# Minibinder mutants against DnaA

The target is the chromosomal replication initiator protein DnaA.

Target sequence: MKVLDQIKNYADILRLTKLKNEPEVVLHQAQIDKPSYQEFALLLLQREVQHRRKTDLERRLKLARLPKDHNLDKYDFNMANGMSVPQLKQLRELLWLEQNYNLILMGPSGTGKTYVAAGLVNDAVKSGHKAYFITMEELVTVLKMKEMTSTALNTYNRLLKAHLVAIDDIMLFPIKKHEAVAFFNLINHLHEQTSVIITTNKSPQQWAEMLDDEVLATALLDRLLFKCEVVKLTGKSYRMENRKTIFEQ

Starting binder sequence: MSIEELIERLRDLAQDKKFSESDKWKLFFAYLKAKRVQNRSSSGLSEEEREELKRKLRKIVRKYERIRRQ

Structure prediction before any mutation:
Amino acid sequence: MKVLDQIKNYADILRLTKLKNEPEVVLHQAQIDKPSYQEFALLLLQREVQHRRKTDLERRLKLARLPKDHNLDKYDFNMANGMSVPQLKQLRELLWLEQNYNLILMGPSGTGKTYVAAGLVNDAVKSGHKAYFITMEELVTVLKMKEMTSTALNTYNRLLKAHLVAIDDIMLFPIKKHEAVAFFNLINHLHEQTSVIITTNKSPQQWAEMLDDEVLATALLDRLLFKCEVVKLTGKSYRMENRKTIFEQ
Amino acid sequence: MSIEELIERLRDLAQDKKFSESDKWKLFFAYLKAKRVQNRSSSGLSEEEREELKRKLRKIVRKYERIRRQ
């Protein structure tokens, strides 16, 4: 049996994916660079670690379910008054995740709430955190279906183990009492162990009115506001400022 | 200070533009707690719990009214 075949066999047993599938790449590099034995052993291990990190990152980005627009490097401070450069920079440092702080992004539709929330989830994933983005509508469906489908149960369990969950468009539409209770139960499980970003176009008064249950609203807000920053995004709608027209072309 | 007066003062504070958005949310949360104390039949609070909550709400009102006057 050739030595290369033995290398592939042992790499397969040890789950060393790059060495199993592409041993020639590292061997060719070694023929060029002529490393010491220590340097060559390091190169072998580095290739495996880099591959595992890349594959894990790709998997976690897929699981995060980010909306299309989420690159905070492209955030336009001129269009979305209410989020300063220092504020966004501080949020992007992600230190608030380690303290389990929550973030409420409020303001009219189109002011960039979803973009900021999605971008912070993207930053968290790239920093090695378990982070997920979900709309309130999707979340309600997951909570209803978690006892009926494995897909919903798996999604629910991922949320429980997350470092960060962004929930988009809370209170956009009225929710049923049992849906509000299920949402409260999730927030209660996340309390003090997971940071939650919430986006909303509703004031706290409108939240209480839509829940139509002062006991439930009080309990929910007690959990969300325990460690929380609220940022109001104001200014002109990005979509209205950039809309093309047929009349002035 | 009566519970009705606490409710009115907390609502007024929660709408004051002098306070940060975080403080406005906290003040509105205090307002919801006051409404719960007012609603004896659905609150789920003992009389002892009601009185303790009233004391805490009075402290919150005095604190934020002092800050607003500065």

All structures and binding outcomes described here are computational predictions, not measurements.

## 1. p.Ser43Val

The mutant p.Ser43Val ranks about level with the starting binder, which serves as the parent sequence. Ser43 lies in a binder loop and only grazes target Val215. Valine finds no lasting partner there, and binder Leu32 loses its contact with target Ala208 at no evident cost. The mutation is not kept.

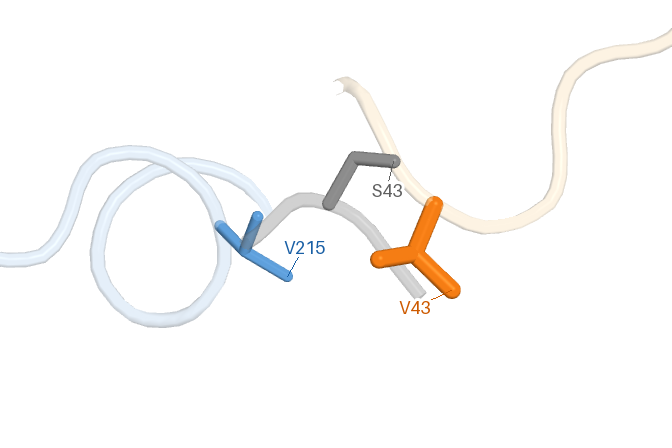
Close-up of p.Ser43Val, with the old side chain in gray, the new one in orange and target Val215 in blue. The close-ups each come from a single predicted structure, whose polar contacts are dashed; some don't hold up in repeat predictions, and the text doesn't count them.

## 2. p.Leu32Glu

With p.Leu32Glu, the modelled interaction gets weaker, so leucine stays. In the parent sequence, Leu32 on helix 2 rests against target Ala208. The mutant cannot be placed on DnaA with confidence, leaving its contacts unknown. One plausible reading is that a charged carboxylate makes a poor neighbour for alanine's nonpolar methyl group.

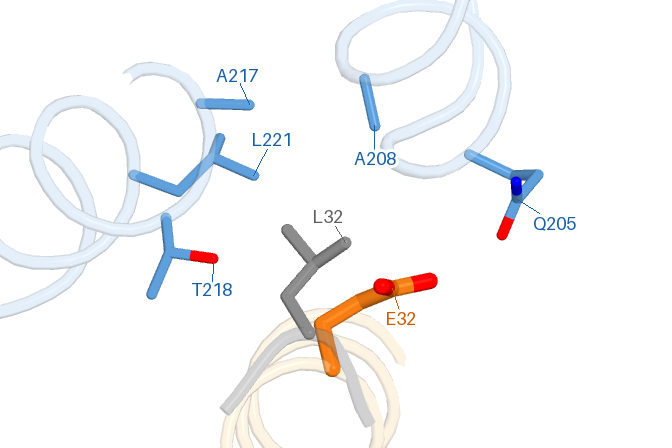
The p.Leu32Glu site with target Gln205, Ala208, Ala217, Thr218 and Leu221.

## 3. p.Trp25Phe

The helix 2 mutation p.Trp25Phe underperforms in silico and is dropped. Binder Trp25 covers a broad hydrophobic patch formed by target Ile104, Met106, Pro204, Trp207, Leu221, Leu225 and Val230. No reliable binding arrangement emerges for the mutant. Phenylalanine is still aromatic, but its single ring is probably too small to span the same surface.

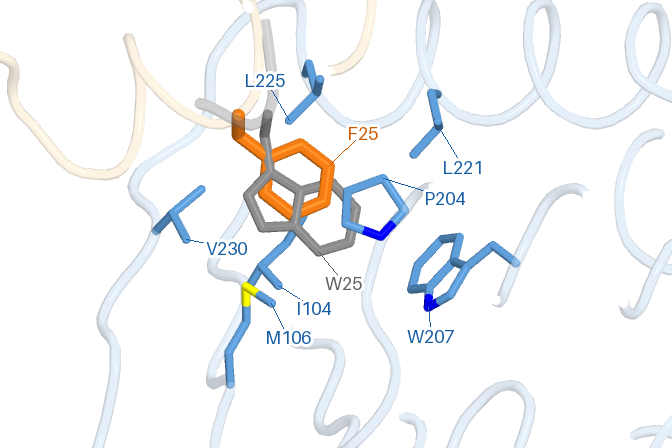
View of p.Trp25Phe among target Ile104, Met106, Pro204, Trp207, Leu221, Leu225 and Val230.

## 4. p.Gln15His

Introducing p.Gln15His leaves the modelled interaction essentially unchanged. The position is on binder helix 1, where neither glutamine nor histidine holds a consistent contact with DnaA, which probably explains why the exchange matters so little. The parent sequence keeps Gln15.

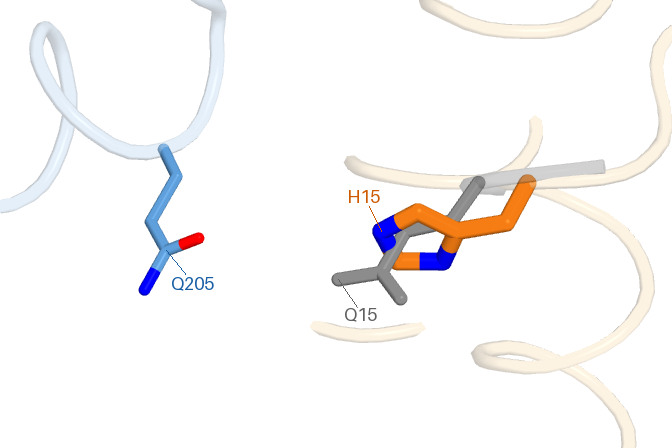
The p.Gln15His mutation, shown with target Gln205.

## 5. p.Trp25His

Carrying p.Trp25His, the binder ranks lower than the parent sequence, which is retained. Tryptophan's packing against target residues such as Met106, Leu225 and Val230 gives way to a complex too uncertain to interpret. Histidine is both smaller and more polar, so it is likely a poor match for this hydrophobic patch.

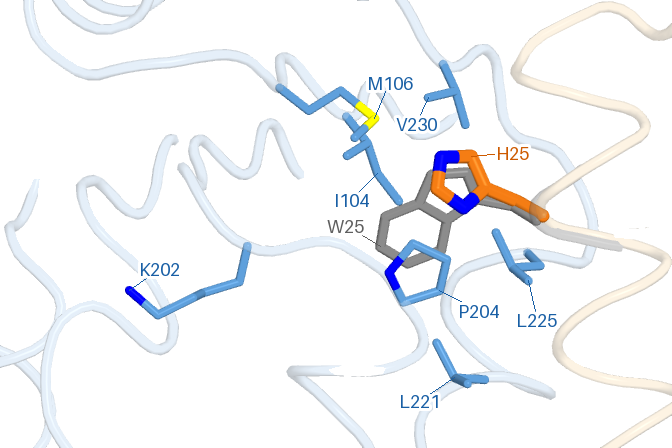
The p.Trp25His mutant laid onto the parent's pose, with target residues including Met106, Pro204, Leu225 and Val230.

## 6. p.Ser43Thr

In silico, p.Ser43Thr performs much like the parent sequence and is not adopted. Serine's faint touch on target Val215 disappears, and threonine makes no persistent contact in its place. Together with the valine result, this suggests that the loop position contributes little, with or without a hydroxyl group.

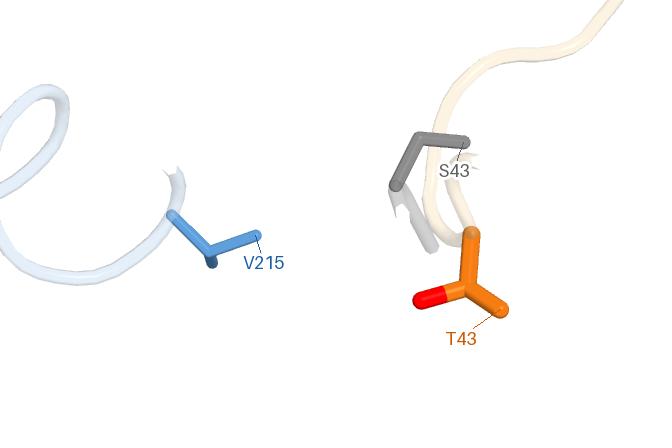
Close-up of p.Ser43Thr with target Val215.

## 7. p.Glu21Ser and p.Trp25Phe

Combining p.Glu21Ser with p.Trp25Phe makes the modelled interaction weaker, and neither is carried forward. In the parent sequence, Glu21 on helix 2 lies against target Val230 and Lys232, next to the patch under binder Trp25. The double mutant has no dependable placement. Serine may be too short to replace glutamate, but p.Trp25Phe already ranks lower alone, so the effect at position 21 cannot be separated.

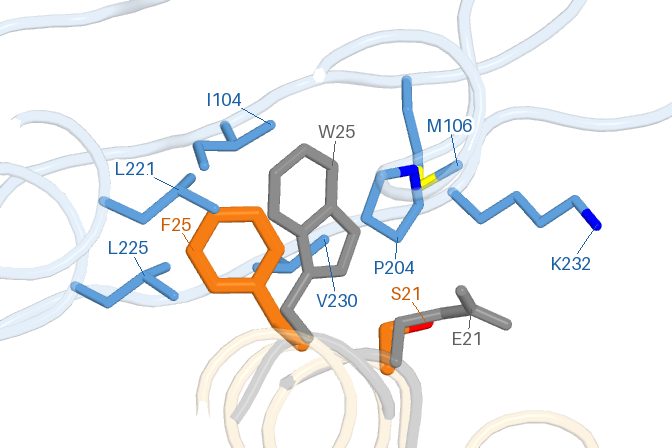
The p.Glu21Ser and p.Trp25Phe mutant superimposed on the parent's pose, with target residues including Met106, Leu225, Val230 and Lys232.

## 8. p.Phe28Lys

With p.Phe28Lys, the modelled interaction gets far stronger, and this mutant becomes the parent sequence. Phe28 on binder helix 2 contacts target Pro204, Gln205 and Ala208, whereas lysine touches only Pro204. Nearby, binder Trp25 gains target Thr200 and loses Leu221.

These contacts do not by themselves explain so large a gain. Possibly a rigid ring crowds this spot, while a flexible chain can lean on the proline and turn its polar end toward water.

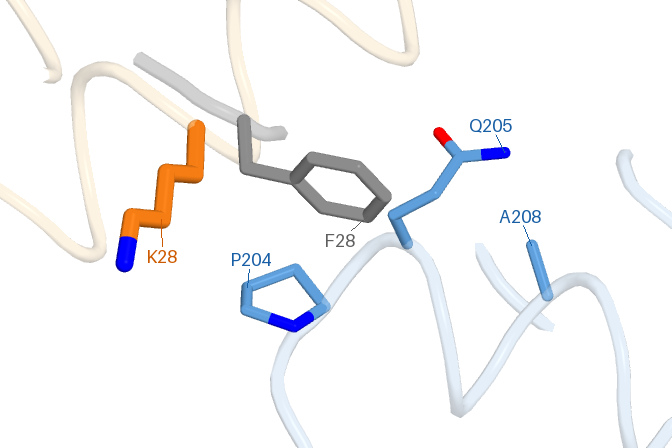
The p.Phe28Lys site with target Pro204, Gln205 and Ala208.

## 9. p.Lys28Tyr

The mutant p.Lys28Tyr ranks far lower than the new parent sequence, so Lys28 remains. Tyrosine keeps the contact with target Pro204 and adds Gln205, but the binder shifts position. Its Trp25 trades target Thr200 for Leu221, while its Leu32 and Lys33 come away from target Ala208 and Thr218, respectively. A new salt bridge from binder Lys35 to target Glu214 evidently does not compensate. The result supports the idea that an aromatic ring here hinders the seating of helix 2.

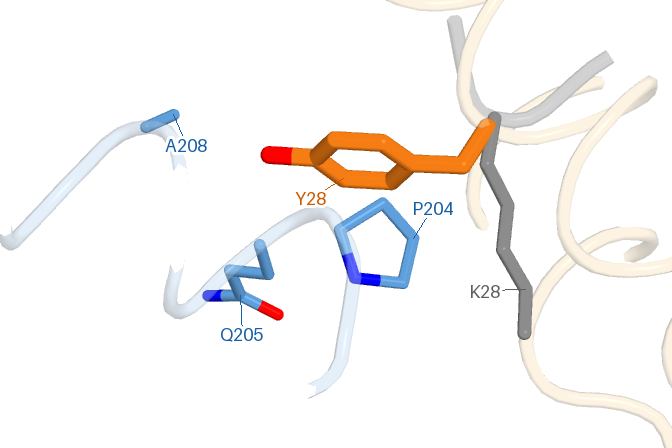
View of p.Lys28Tyr with target Pro204, Gln205 and Ala208.

## 10. p.Leu32Ile and p.Arg36Ser

Together, p.Leu32Ile and p.Arg36Ser on helix 2 underperform in silico and are set aside. Isoleucine meets target Pro204, where leucine meets Ala208. Arginine's packing against target Val215 is replaced by a marginal touch between serine and target Glu214. Either the altered branching at position 32 or the shorter reach at position 36 could be responsible.

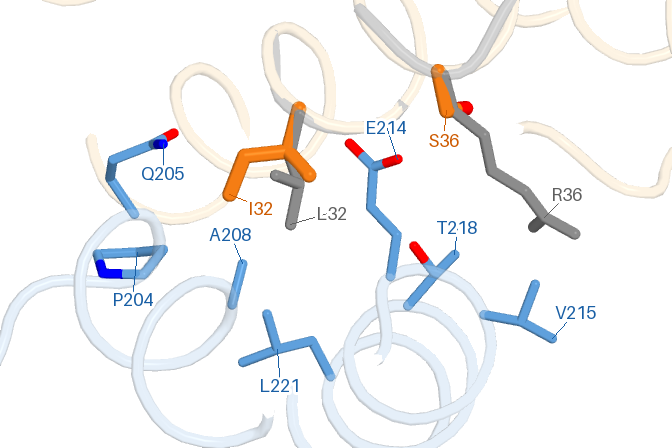
The p.Leu32Ile and p.Arg36Ser sites with target residues including Pro204, Ala208, Glu214 and Val215.

## 11. p.Ser22Thr and p.Lys28Gln

The pair p.Ser22Thr and p.Lys28Gln outperforms the parent sequence in silico, and both helix 2 mutations are carried forward. Like serine, binder Thr22 hydrogen bonds to target Glu229 and to the backbone of Val230, while also packing against that valine. Binder Gln28 touches target Pro204 just as lysine does.

The unchanged contacts leave the gain unexplained, and neither mutation can be credited alone. Both preserve features that seem useful: a hydroxyl at position 22 and a flexible, polar-tipped chain at position 28.

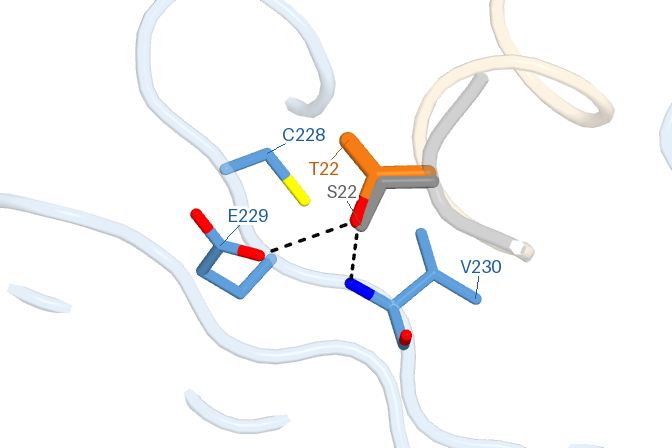
Close-up of p.Ser22Thr with target Cys228, Glu229 and Val230.

## 12. p.Phe29Leu

Adding p.Phe29Leu gives a mutant that ranks higher and takes over as the parent sequence. Leucine at this helix 2 position keeps phenylalanine's target partners: Thr218, Leu221, Asp222 and Leu225. Farther along, binder Lys33 gains a salt bridge with target Asp222, and binder Arg36 gains a hydrogen bond to target Thr218. The smaller hydrophobic side chain may let the helices settle together so that these polar groups can meet.

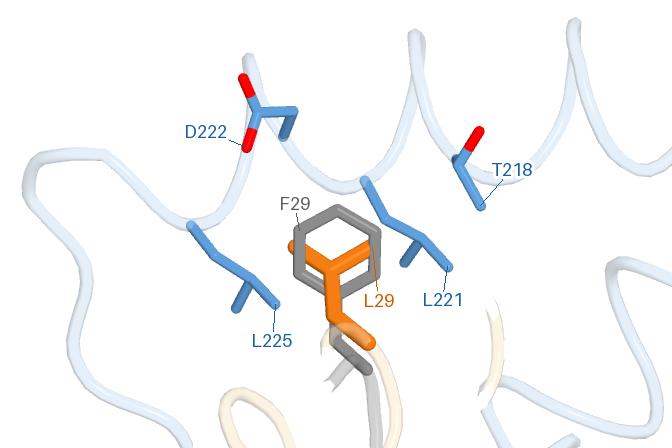
The p.Phe29Leu site with target Thr218, Leu221, Asp222 and Leu225.

## 13. p.Ile3Leu and p.Lys33Phe

When p.Ile3Leu and p.Lys33Phe are combined, the modelled interaction gets far weaker, and both are discarded. In the parent sequence, Ile3 on helix 1 has no regular contact with DnaA, while Lys33 on helix 2 lies against target Thr218 and pairs with Asp222. The mutant yields no trustworthy complex. Phenylalanine cannot form that salt bridge, making position 33 the likelier cause, although neither mutation is tested alone.

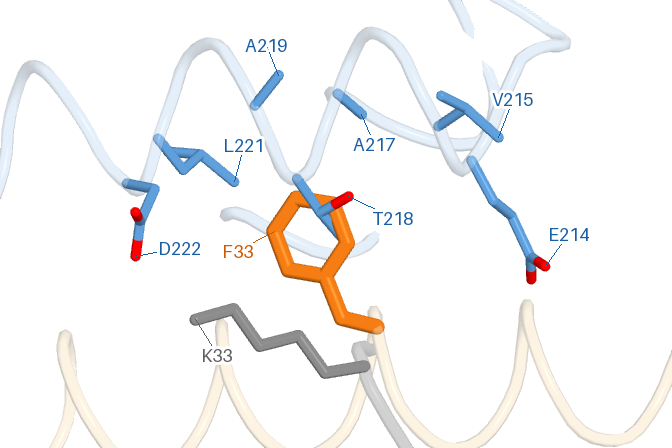
View of p.Lys33Phe, with the mutant laid onto the parent's pose and target residues including Thr218, Leu221 and Asp222.

## 14. p.Trp25Phe

Applied to the current parent sequence, p.Trp25Phe ranks lower and is not kept. Phenylalanine retains target Ile104, Met106, Pro204, Leu221, Leu225 and Val230, but misses Thr200 and Trp207, consistent with a ring too small for the patch. Binder Glu21 also loses target Met106, and binder Arg36 loses its hydrogen bond to target Thr218. New packing of binder Leu32 against target Glu214 and Thr218 apparently falls short of making up the difference.

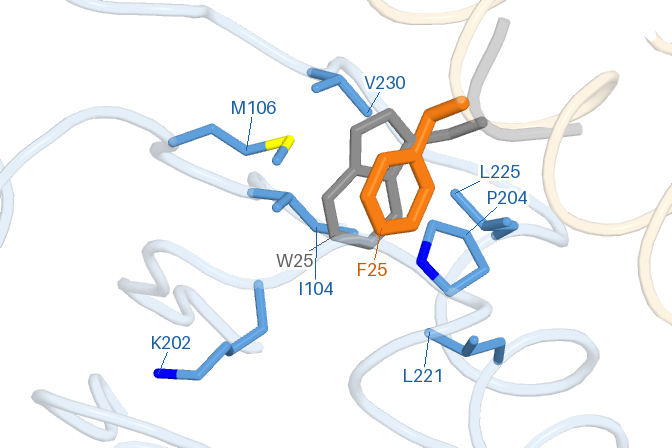
Close-up of p.Trp25Phe with target Ile104, Met106, Lys202, Pro204, Leu221, Leu225 and Val230.

## 15. p.Trp25Phe and p.Arg40Ser

A mutant with p.Trp25Phe and p.Arg40Ser underperforms in silico, leaving the parent sequence in place. Relative to tryptophan, binder Phe25 loses target Ile104, Thr200 and Trp207. Binder Leu32 picks up target Thr218, but binder Glu21 and Leu29 lose target Met106 and Leu225, respectively, and the hydrogen bond from binder Arg36 disappears again.

Neither arginine nor serine at loop position 40 engages DnaA consistently. Since p.Trp25Phe alone also ranks lower, it probably accounts for the result.

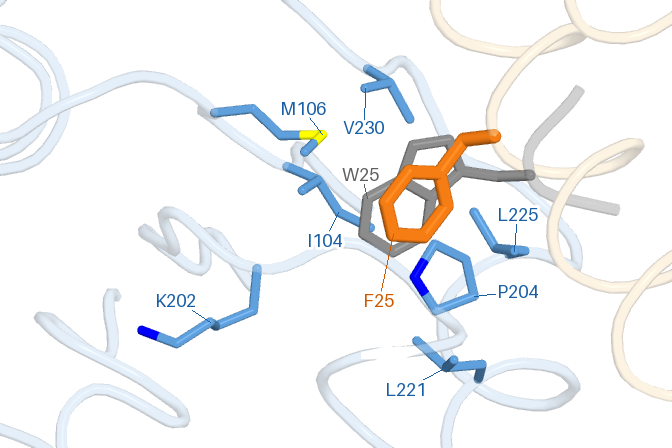
The p.Trp25Phe site with target residues including Ile104, Met106, Pro204, Leu225 and Val230.

## 16. p.Trp25Asn and p.Ser42Met

With p.Trp25Asn and p.Ser42Met, the modelled interaction gets weaker, and neither mutation is retained. Of tryptophan's target partners, asparagine reaches only Pro204, Leu225 and Val230. Binder Thr22 gains packing against target Cys228 but loses its hydrogen bond to Glu229. Binder Glu21 again parts from target Met106, and binder Arg36 no longer hydrogen bonds to target Thr218.

Loop position 42 makes no lasting contact as serine or methionine. The likelier cause is therefore the small, polar asparagine, which leaves much of the hydrophobic patch uncovered.

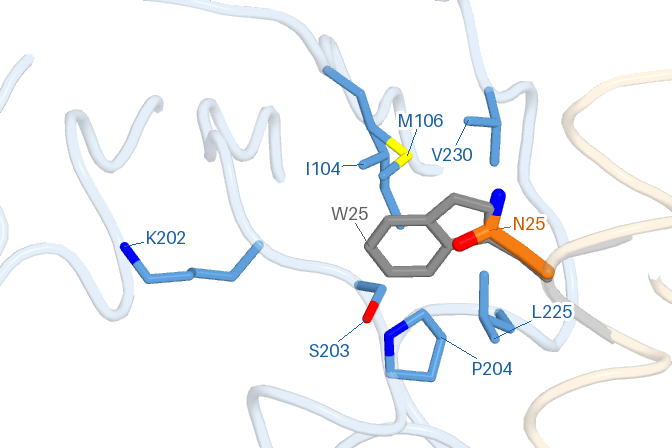
View of p.Trp25Asn with target residues including Ile104, Met106, Pro204, Leu225 and Val230.

## Final design and what DnaA favors

The best design overall is mutant 12, which ranks far higher than the starting binder and differs from it by p.Ser22Thr, p.Phe28Gln and p.Phe29Leu.

Final binder sequence: MSIEELIERLRDLAQDKKFSETDKWKLQLAYLKAKRVQNRSSSGLSEEEREELKRKLRKIVRKYERIRRQ

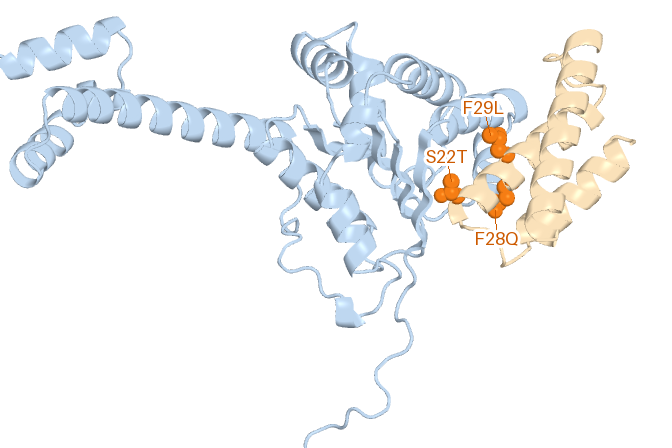
The whole final complex, with DnaA in pale blue, the binder in pale orange and side chains that differ from the start as orange spheres.

The confidently predicted interface runs along binder helix 2. The predictions favor tryptophan at position 25, where its large ring system spans the target's hydrophobic patch from Ile104 and Met106 to Trp207 and Leu225. At binder position 29, they prefer leucine to phenylalanine against target Leu221 and Leu225. Position 28 does best with a flexible, polar-tipped side chain, lysine or glutamine, beside target Pro204.

Around this core, the favored binder has Glu21 against target Met106, Val230 and Lys232, and a hydroxyl-bearing Thr22 by target Glu229 and the Val230 backbone. Its Tyr31 rests on target Gln205, and its Leu32 on target Pro204, Gln205 and Ala208. Long, basic side chains at binder positions 33 and 36 reach target Asp222 and Thr218, respectively, though their replacements are tested only in double mutants.

The mutations tried at binder positions 15 and 43 make little difference. The predictions argue against smaller residues at position 25, aromatic rings at 28, glutamate at 32 and, less certainly, giving up the positive charge at 33.